The target is a bacterial transcription activator effector binding domain-containing protein from Planctomycetia, with this sequence: MKSKGKGRQEEFERKFRGLIERFRPALVQELRTLVATQPPPEVKILSFVIFSYWDQFPVRVFAMDDQSPDEVYFEPPFSAGVLEGAGELIPRGAIDQNAYEDAGVFTLETGARVLAEWVGECWHEAGGDEFALPAYIGHHDRSAQYDLRLKAWVDESDIWE

The binder is a 63-residue minibinder, and its starting sequence is: MKKNKELDKRQIRRLNFTEYKIEFLEEFIENNNLSDEQRKEAEEELEKTEKRYEARLKKYKKN

Backbone model:
């Protein structure tokens, strides 16, 4: 079963990636708008957070500093839902999530990782490497954060605290 | 609160994101035309998330 889980893991990743890829042009355009906007001086970090539930992976950006556990700025584009109104990243029923879970795939963890790395690709394409602030994406319930400029996983303690 | 230490910034951040998810799910359920199955799934996730918030708060205050 463990060897089947590995093959099923790669299959899940490929399907998941294929579905979110449909949104690449829209995400790149949205991120270009964000990158072109001067952040307020109190904003030190952009934190993109994945709020997964069931087979959905909504993302929101939060404008943070390196000291406060709360948002420090509340206006778009630095406090907003990502791809809000664009439709579901994963159409309902497009992936038989229970079948993958039964095969040993941790679909929420895997989906969040694939999504985070894909957002990093879009960030790069949108010109994010030249953006004034560090930016990260991570799952709301996990300490791991993907640095969108460095394309590397770090721990939240390397960012805040 | 008994001898509760002040929550650290990481713990507050975790609670804030969990609370945001609760609010998101409540609004999603209220403002969408969900099938019976979608509604059941969303309500179960909301209940699970609310319990996670409470358990996490209790754990943090216990330290």
């Amino acid at each position: 079963m463990k060897s089947k889980g590995k093959g099923r893991q790669e299959e899940f990743e490929r399907k998941f990636r294929g579905l979110i890829e449909r949104f690449r042009p829209a995400l790149v355009q949205e991120l270009r708008t964000l990158v072109a906007t001067q952040p307020p001086p109190e904003v030190k970090i952009l934190s993109f957070v994945i709020f997964s539930y069931w087979d959905q992976f909504p993302v929101r950006v939060f404008a943070m500093d390196d000291q406060s556990p709360d948002e420090v700025y509340f206006e778009p584009p630095f406090s907003a839902g990502v791809l809000e109104g664009a439709g579901e990243l994963i159409p309902r029923g497009a992936i038989d999530q229970n079948a993958y879970e039964d095969a040993g795939v941790f679909t929420l963890e895997t989906g969040a990782r694939v999504l985070a790395e894909w957002v990093g690709e879009c960030w790069h394409e949108a010109g994010g490497d030249e953006f004034a602030l560090p930016a990260y994406i991570g799952h709301h319930d996990r300490s791991a954060q993907y640095d969108l400029r460095l394309k590397a996983w770090v721990d939240e303690s390397d960012i805040w605290e | 609160m008994k001898k509760n230490k002040e929550l650290d910034k990481r713990q507050i951040r975790r609670l804030n994101f969990t609370e945001y998810k609760i609010e998101f799910l409540e609004e999603f359920i209220e403002n969408n035309n969900l099938s019976d199955e979608q509604r059941k799934e969303a309500e179960e996730e909301l209940e699970k998330t609310e319990k996670r918030y409470e358990a996490r708060l209790k754990k943090y205050k216990k330290n």

Everything below, structures and outcomes alike, comes from computation; no binding has been measured in a lab.

## Step 1: E41R

What happens when E41, an acidic residue on helix 2 of the binder, becomes a basic arginine?

E41R ranks worse than the starting design, which stays the incumbent, the best design so far. In the model, E41 packs against the target's W54 and forms a salt bridge with the target's R92. The arginine keeps the W54 contact but loses the salt bridge. The likely reason is charge: R41 brings a positive group towards a positive target residue, where E41 offered an opposite one.

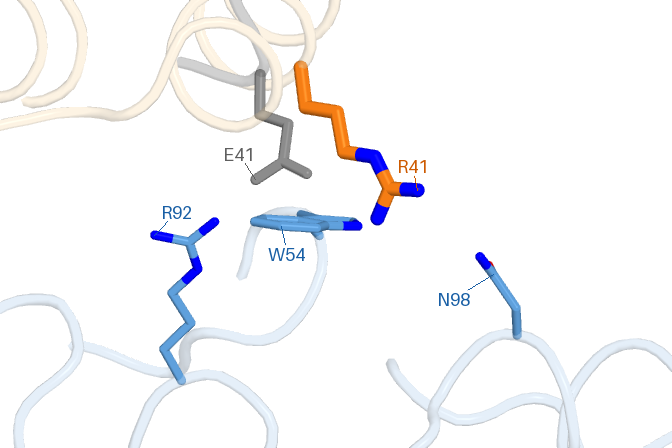
Close-up of E41R, with the old side chain in gray, the new one in orange and the target's W54, R92 and N98 in blue. Only one of the repeated predictions is pictured each time, with dashes for its possible hydrogen bonds; the discussion ignores those that don't recur across predictions.

## Step 2: F24I

Can a smaller, aliphatic side chain stand in for the aromatic F24 on helix 1?

It ranks better, so F24I is carried forward as the new incumbent. F24 sits against the target's Y53 and P58; I24 keeps Y53, gives up P58, and gains F51 and R60. Elsewhere, the binder's F28 and A42 now reach the target's W54, and R10 pairs with E156. A plausible reading is that the more compact isoleucine fits better among these target side chains.

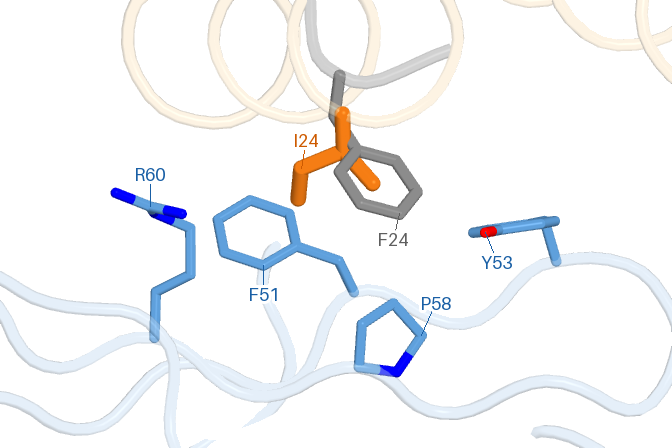
F24I seen beside the target's F51, Y53, P58 and R60.

## Step 3: R10L

R10 is a charged residue on helix 1. What if it becomes a greasy leucine?

Predicted affinity is about the same, so the mutation is not carried forward. R10 forms a salt bridge with the target's E156. L10 cannot, but it still packs on E156 and adds contacts with S157 and E161. Nearby, the binder's R13 gains a hydrogen bond to S47 but loses its packing on P69. The new nonpolar contacts may roughly offset the lost charge pairing.

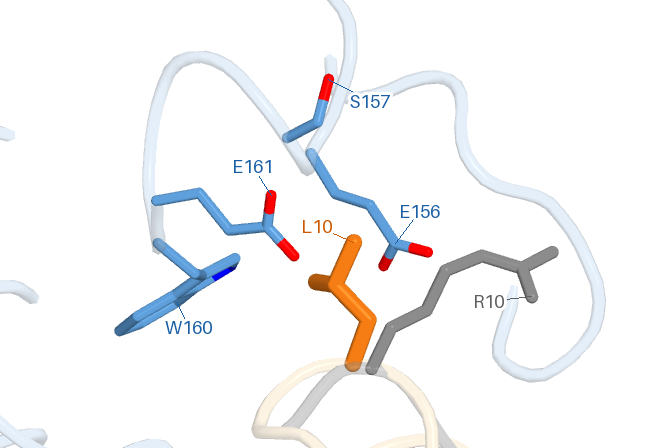
R10L, drawn with the target's E156, S157, W160 and E161.

## Step 4: R14Y + Y20L + R56T

What if three positions change together: R14 and Y20 on helix 1, and R56 on helix 2?

The triple mutant ranks far worse, and the incumbent stands. In that incumbent, R14 bridges to the target's E156 and hydrogen-bonds to the backbone of R142, Y20 packs on F51 and F62, and R56 pairs with D141. The variant's predicted placement is too uncertain to read new contacts from, so the model cannot say which mutation does the damage. Two of the three do remove a positive charge that faces an acidic target residue.

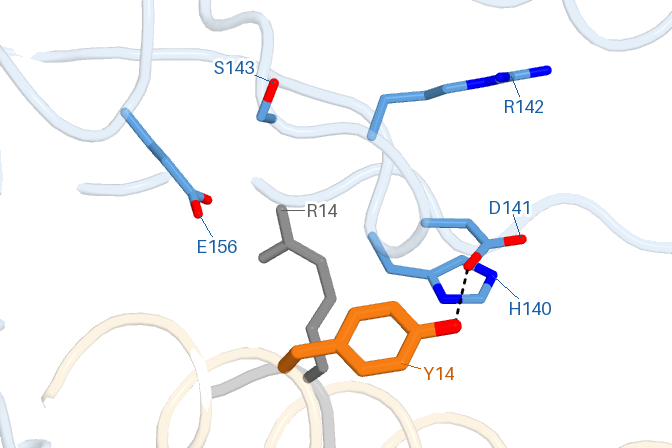
R14Y and the target residues around it: H140, D141, R142, S143 and E156.

## Step 5: K9R + R14Q + L25F

Here three helix 1 residues change: K9 keeps its charge, R14 loses it, and L25 turns aromatic. How does the trio fare?

It is expected to be a far weaker binder, and nothing is carried forward. Before the change, K9 touches Q67 and P69 on the target, R14 holds E156 and the backbone of R142, and L25 packs on Y53. Again the prediction gives no dependable pose, so the blame can't be divided. Losing the charge at position 14 is one possible cause.

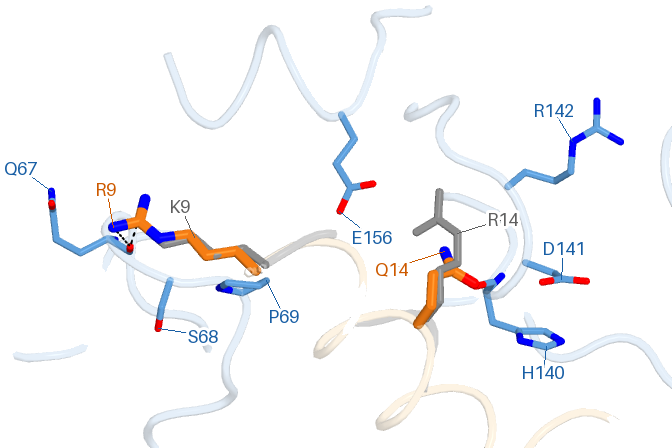
K9R and R14Q near the target's Q67, S68, P69, H140, D141, R142 and E156.

## Step 6: K2F + Y20F + L25R

What if K2, in the loop before helix 1, becomes phenylalanine while Y20 loses its hydroxyl and L25 gains a charge?

This combination ranks far worse, leaving the incumbent in place. K2 has no steady contact with the target to lose. Y20 packs on the target's F51 and F62, and L25 on Y53. With no reliable pose for the variant, the contacts explain little; placing a charged arginine where a leucine met an aromatic ring is a reasonable suspect, but an unproven one.

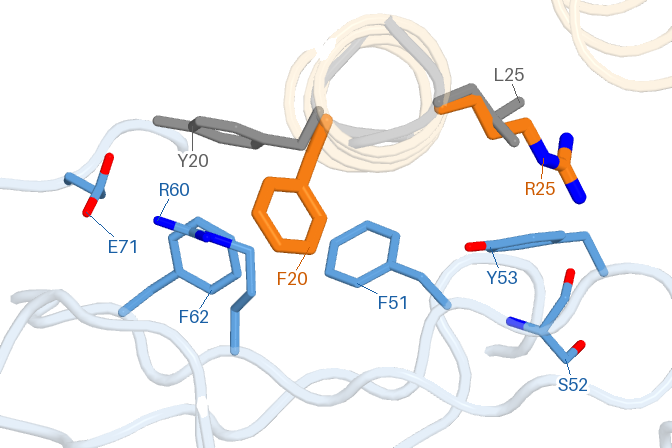
Y20F and L25R, with the variant laid onto the earlier design's pose, beside the target's F51, S52, Y53, R60, F62 and E71.

## Step 7: R10L + F28Y + R52K

R10L returns, now with F28Y on helix 1 and the charge-preserving R52K on helix 2. Does the company matter?

Predicted affinity is higher, and all three mutations join the incumbent. L10 packs on the target's E156 and S157. Y28 keeps F28's packing on W54 and adds a hydrogen bond to R92, while K52 keeps the salt bridge with D141. R10L alone made little difference, so the gain probably depends on F28Y, R52K or the combination, but no variant separates them.

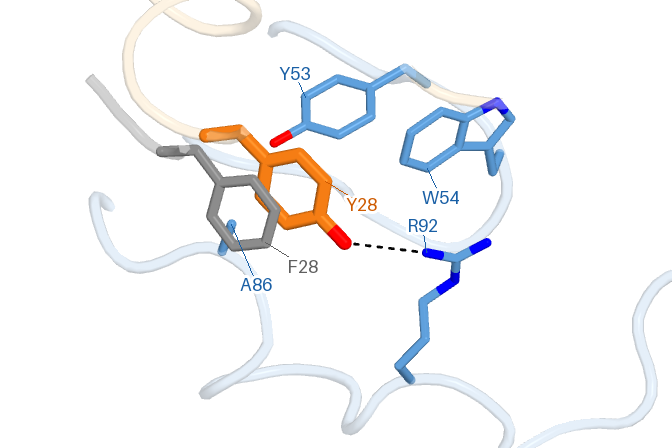
F28Y, drawn with the target's Y53, W54, A86 and R92.

## Step 8: R14W

What does a large aromatic do at position 14 on helix 1, when it is the only change?

R14W ranks far worse, and the incumbent keeps its arginine. R14 pairs with the target's E156, hydrogen-bonds to the backbone of H140 and R142, and packs on D141. W14 keeps only a hydrogen bond to D141. Contacts farther away also go, including N16 with D70 and E41 with R92. Tryptophan has no positive charge to offer E156, which probably accounts for part of the drop.

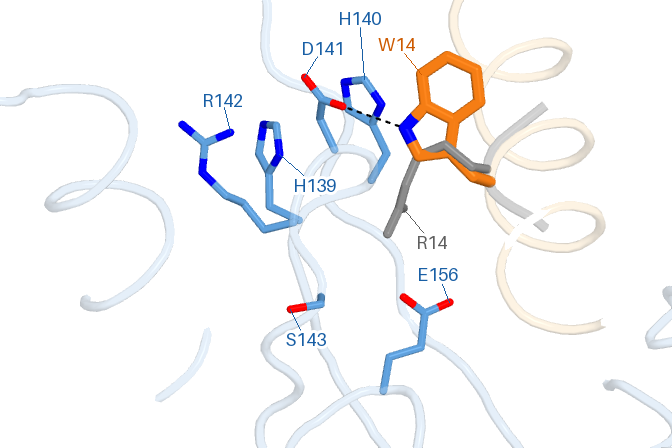
R14W, with H139, H140, D141, R142, S143 and E156 of the target.

## Step 9: L10K + R14Y + N16K

Can two new lysines on helix 1, at positions 10 and 16, make up for turning R14 into tyrosine?

The variant is expected to bind far more weakly, so the incumbent is unchanged. K10 forms a salt bridge with the target's E156, and K16 forms one with D70, where N16 had a hydrogen bond. Y14, however, only packs on D141. The new charge pairs evidently don't rescue the design, and the loss of R14's interactions may outweigh them, though the three effects can't be untangled.

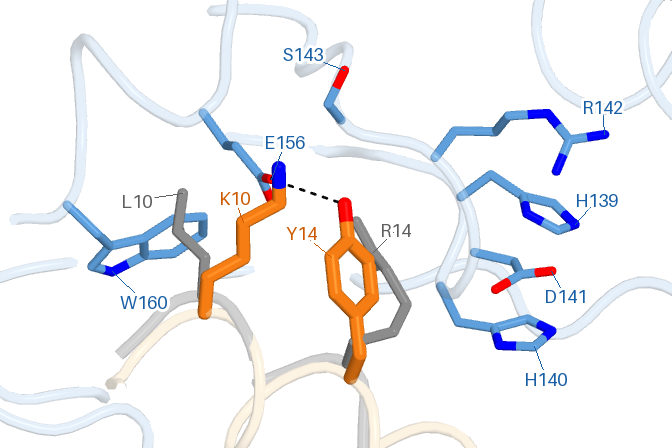
R14Y and L10K near the target's H139, H140, D141, R142, S143, E156 and W160.

## Step 10: N16E

N16 is polar but uncharged. What if it becomes the acidic glutamate, with nothing else altered?

The result ranks far worse and is dropped. N16 hydrogen-bonds to the target's D70; E16 makes no steady contact at all. Its neighbors suffer too: K9 loses Q67, L10 loses S157 and I12 loses P69. Like charges repel, so an acid facing the acidic D70 probably pushes this stretch of the helix away.

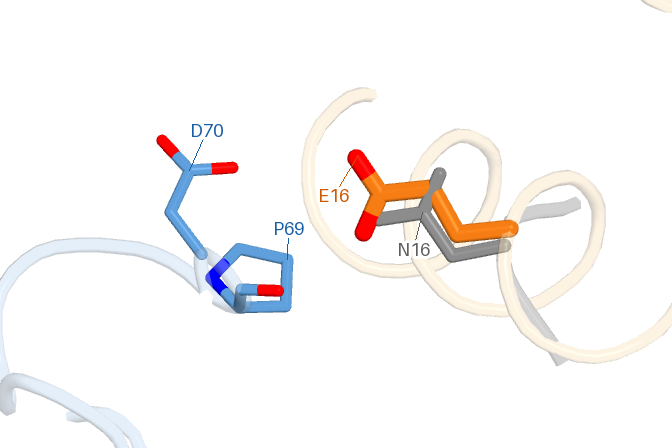
N16E beside the target's P69 and D70.

## Step 11: L10H + R14W + R56K

What if R14W is tried again, alongside L10H on helix 1 and R56K on helix 2?

Predicted affinity is far lower, and the incumbent holds. H10 hydrogen-bonds to the target's E156 but loses S157. W14 again keeps just a hydrogen bond to D141, and K56 no longer holds the salt bridge R56 had with that residue. Since R14W alone already ranks far worse, it could explain much of this result; the other two mutations remain unjudged.

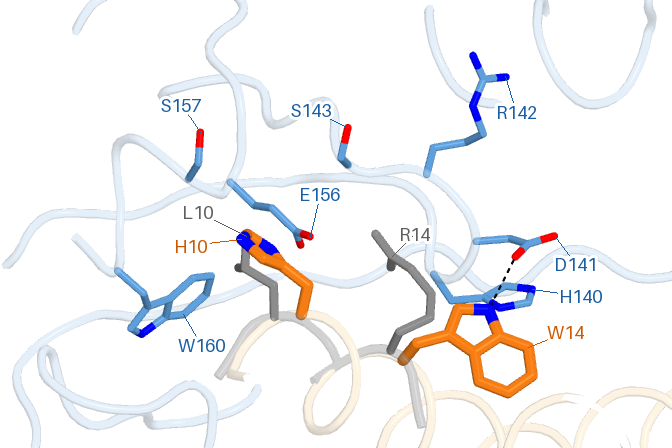
R14W and L10H, with the target's H140, D141, R142, S143, E156, S157 and W160.

## Step 12: L10I + R14K + K52P

Now R14 keeps its positive charge as lysine, L10 changes to its isomer isoleucine, and K52 on helix 2 becomes proline. Is that gentle enough?

No: the design ranks far worse, and none of it is kept. I10 packs on the target's E156 and S157 and adds W160. K14 retains the salt bridge with E156 but loses the other interactions R14 made. P52 drops the salt bridge with D141. Proline generally disrupts helices, so K52P is a likely contributor, although R14K can't be cleared.

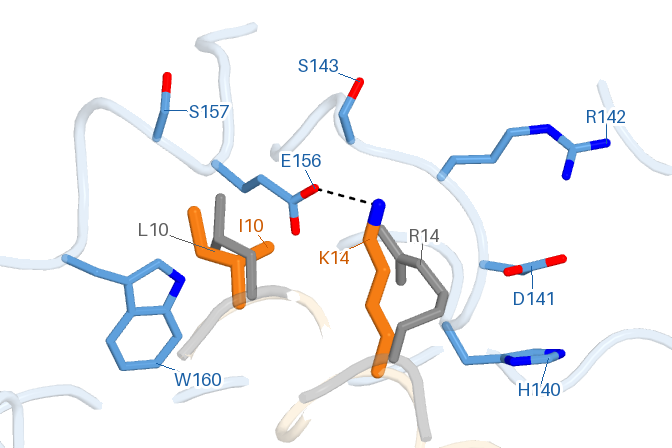
R14K and L10I around the target's H140, D141, R142, S143, E156, S157 and W160.

## Step 13: I12V + L25K + R56K

What about trimming I12 slightly, charging L25, and swapping one basic residue for another at position 56?

This trio ranks far worse, so the incumbent remains. In it, I12 packs on the target's P69, L25 on Y53, and R56 pairs with D141. The variant lacks a trustworthy pose, so its contacts can't explain the fall. The sharpest chemical change is L25K, which puts a charge in place of a nonpolar side chain, but that is only a suspicion.

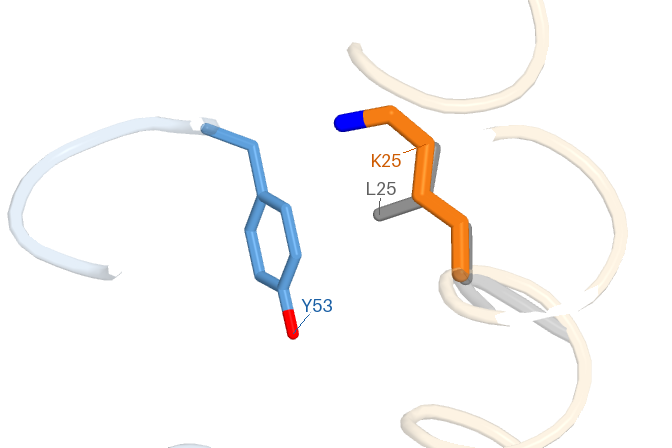
L25K, with the variant laid onto the earlier design's pose, next to the target's Y53.

## Step 14: K9E

How does helix 1 respond when K9 alone flips from basic to acidic?

K9E ranks worse, and K9 stays. The lysine packs on the target's Q67; E9 moves to P69 instead. Meanwhile R13 loses its hydrogen bond to S47, and N16 loses the one to D70. This edge of the target carries the acidic D65, D66 and D70, so a negative side chain is probably the wrong charge for it.

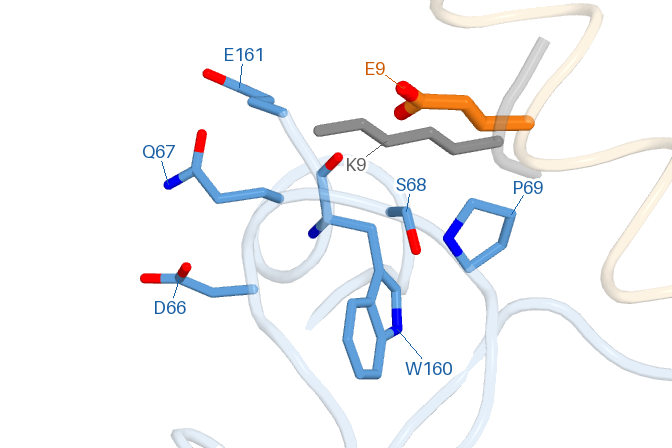
K9E, drawn with the target's D66, Q67, S68, P69, W160 and E161.

## Step 15: I12W + Y20W + K52S

Can two tryptophans on helix 1 add useful surface, while K52 on helix 2 shrinks to serine?

The prediction is a far weaker binder, and the incumbent stands. W12 gains the target's F62, M64 and E71 while keeping P69. W20 keeps F51 but trades R60 and F62 for Y53 and P58. S52 loses the salt bridge with D141, and N16 loses D70. The bulky rings may shift the helix at the expense of its polar contacts, but the trio can't be separated.

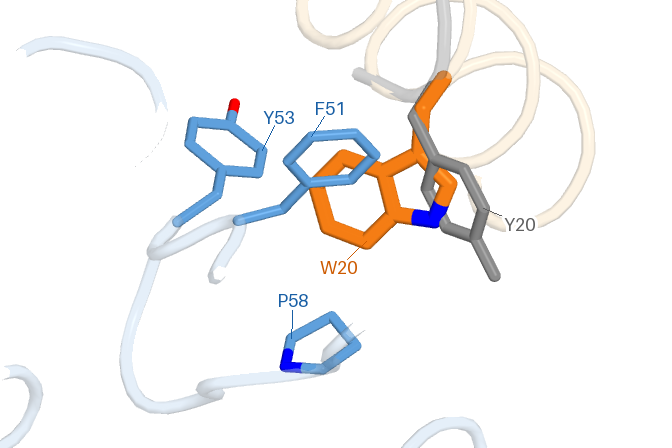
Y20W, with the old binder laid onto the new pose, beside the target's F51, Y53 and P58.

## Step 16: A42E

A42 is a small residue on helix 2. What if it becomes a longer, acidic one?

A42E ranks worse and is not adopted. The change does earn a salt bridge with the target's R92 and a contact with Y53. In exchange, position 42 leaves W54, as does the binder's Y28, and I24 leaves Y53. The small, nonpolar alanine probably suits the aromatic W54 better than a longer charged side chain does.

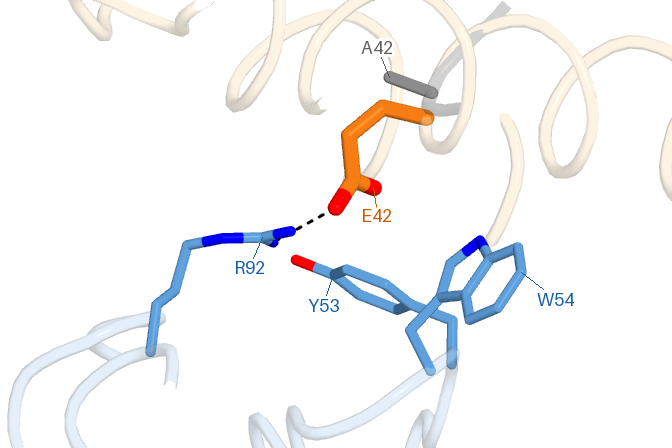
A42E near the target's Y53, W54 and R92.

## Step 17: L25Y

What if L25, on helix 1, becomes tyrosine with nothing else changed?

The swap ranks far worse, so leucine stays. Both L25 and Y25 pack on the target's Y53, so the direct contact survives. The visible cost is on helix 2, where E45 loses its contacts with Y53 and W54. Tyrosine's extra size may crowd this spot, though the contacts alone hardly account for so large a drop.

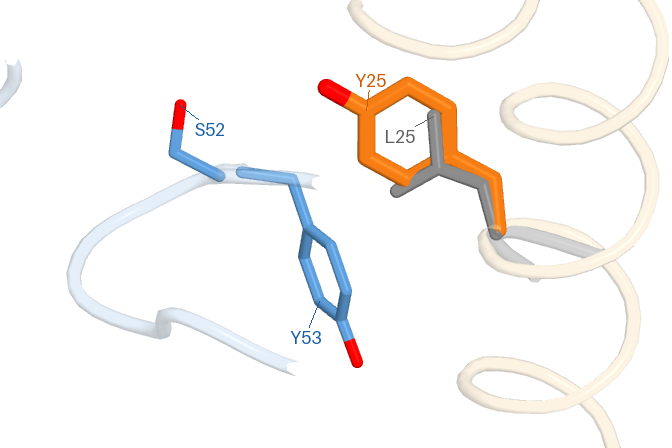
L25Y with the target's S52 and Y53.

## Step 18: R13Q + F17W + A42R

What happens when R13 loses its charge, F17 grows to tryptophan, and A42 becomes arginine?

Predicted affinity is far lower, and the incumbent survives. R13 has a salt bridge with the target's E156, packing on W160 and a hydrogen bond to S47; Q13 has only P69. W17 keeps F17's contacts and adds M64. R42 pairs with E88 but sits close to the like-charged R92. The charge changes at 13 and 42 look the more likely culprits, without proof of either.

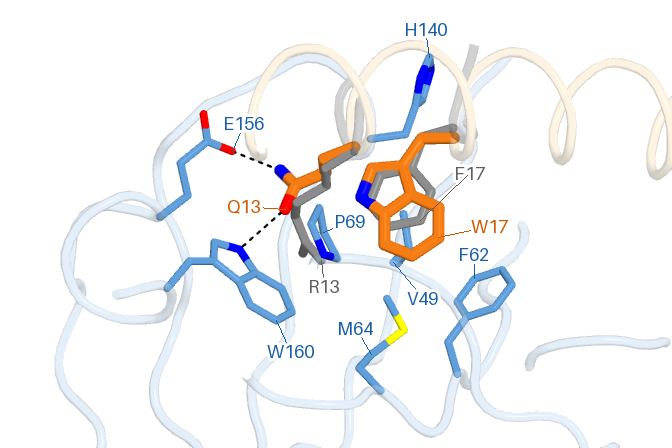
F17W and R13Q, with the target's V49, F62, M64, P69, H140, E156 and W160.

## Step 19: K9R + F17L + Y20T

What if helix 1 swaps K9 for arginine and gives up two aromatics, F17 for leucine and Y20 for threonine?

This version ranks better, and all three mutations enter the incumbent. R9 hydrogen-bonds to the backbone of the target's D66. L17 keeps V49, F51 and H140 but lets go of F62, while T20 keeps only F51. L10 gains W160. Smaller side chains at 17 and 20 may let the helix settle more comfortably, but the share owed to each mutation is unknown.

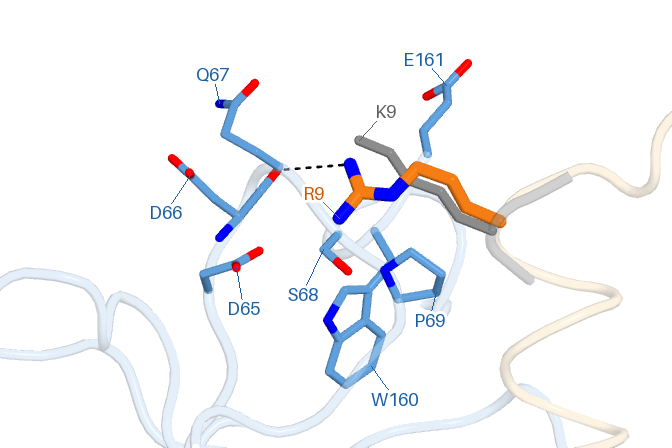
K9R beside the target's D65, D66, Q67, S68, P69, W160 and E161.

## The final design

The last incumbent is the best design overall, and it ranks far better than the start. It combines F24I with R10L + F28Y + R52K and K9R + F17L + Y20T: MKKNKELDRLQIRRLNLTETKIEILEEYIENNNLSDEQRKEAEEELEKTEKKYEARLKKYKKN

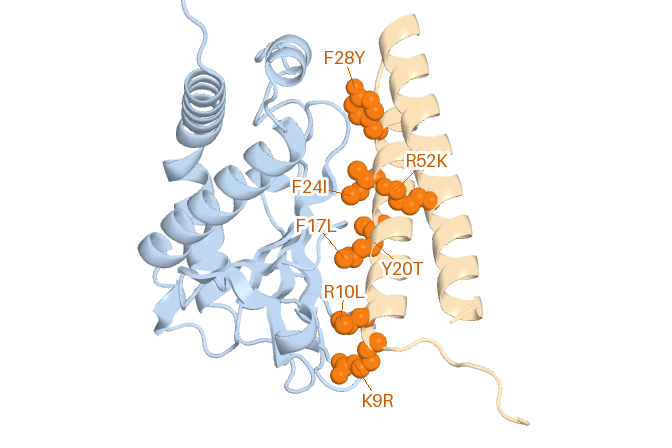
The whole final complex, with the target in pale blue, the binder in pale orange, and the side chains that differ from the start as orange spheres.

## What this target wants from a binder

The predictions favor a helix 1 that matches the target's acidic patches with positive or neutral polar groups. R14 is the clearest anchor: tryptophan alone there ranks far worse, and every combination that replaces it loses. N16 should stay neutral, since glutamate fails against D70; lysine was tried only in a losing combination. Position 9 favors a basic residue over an acidic one. R13 is worth keeping for E156 and W160, though its one replacement came with other changes.

Along the target's F51 and Y53, modest nonpolar side chains do well. Isoleucine beats phenylalanine at 24, and leucine at 25 is hard to replace. Leucine at 17 and threonine at 20 belong to the best design, so large aromatics aren't essential there. Leucine is tolerated at 10, and Y28 packs on W54, but its own benefit is unproven.

Helix 2 needs an acid at 41 for R92, a small residue at 42 beside W54, and, more tentatively, basic residues at 52 and 56 for D141. What to avoid is like charge facing like charge, added bulk at 25 or 42, and the assumption that a new contact means a better design: several variants gain one and still rank worse.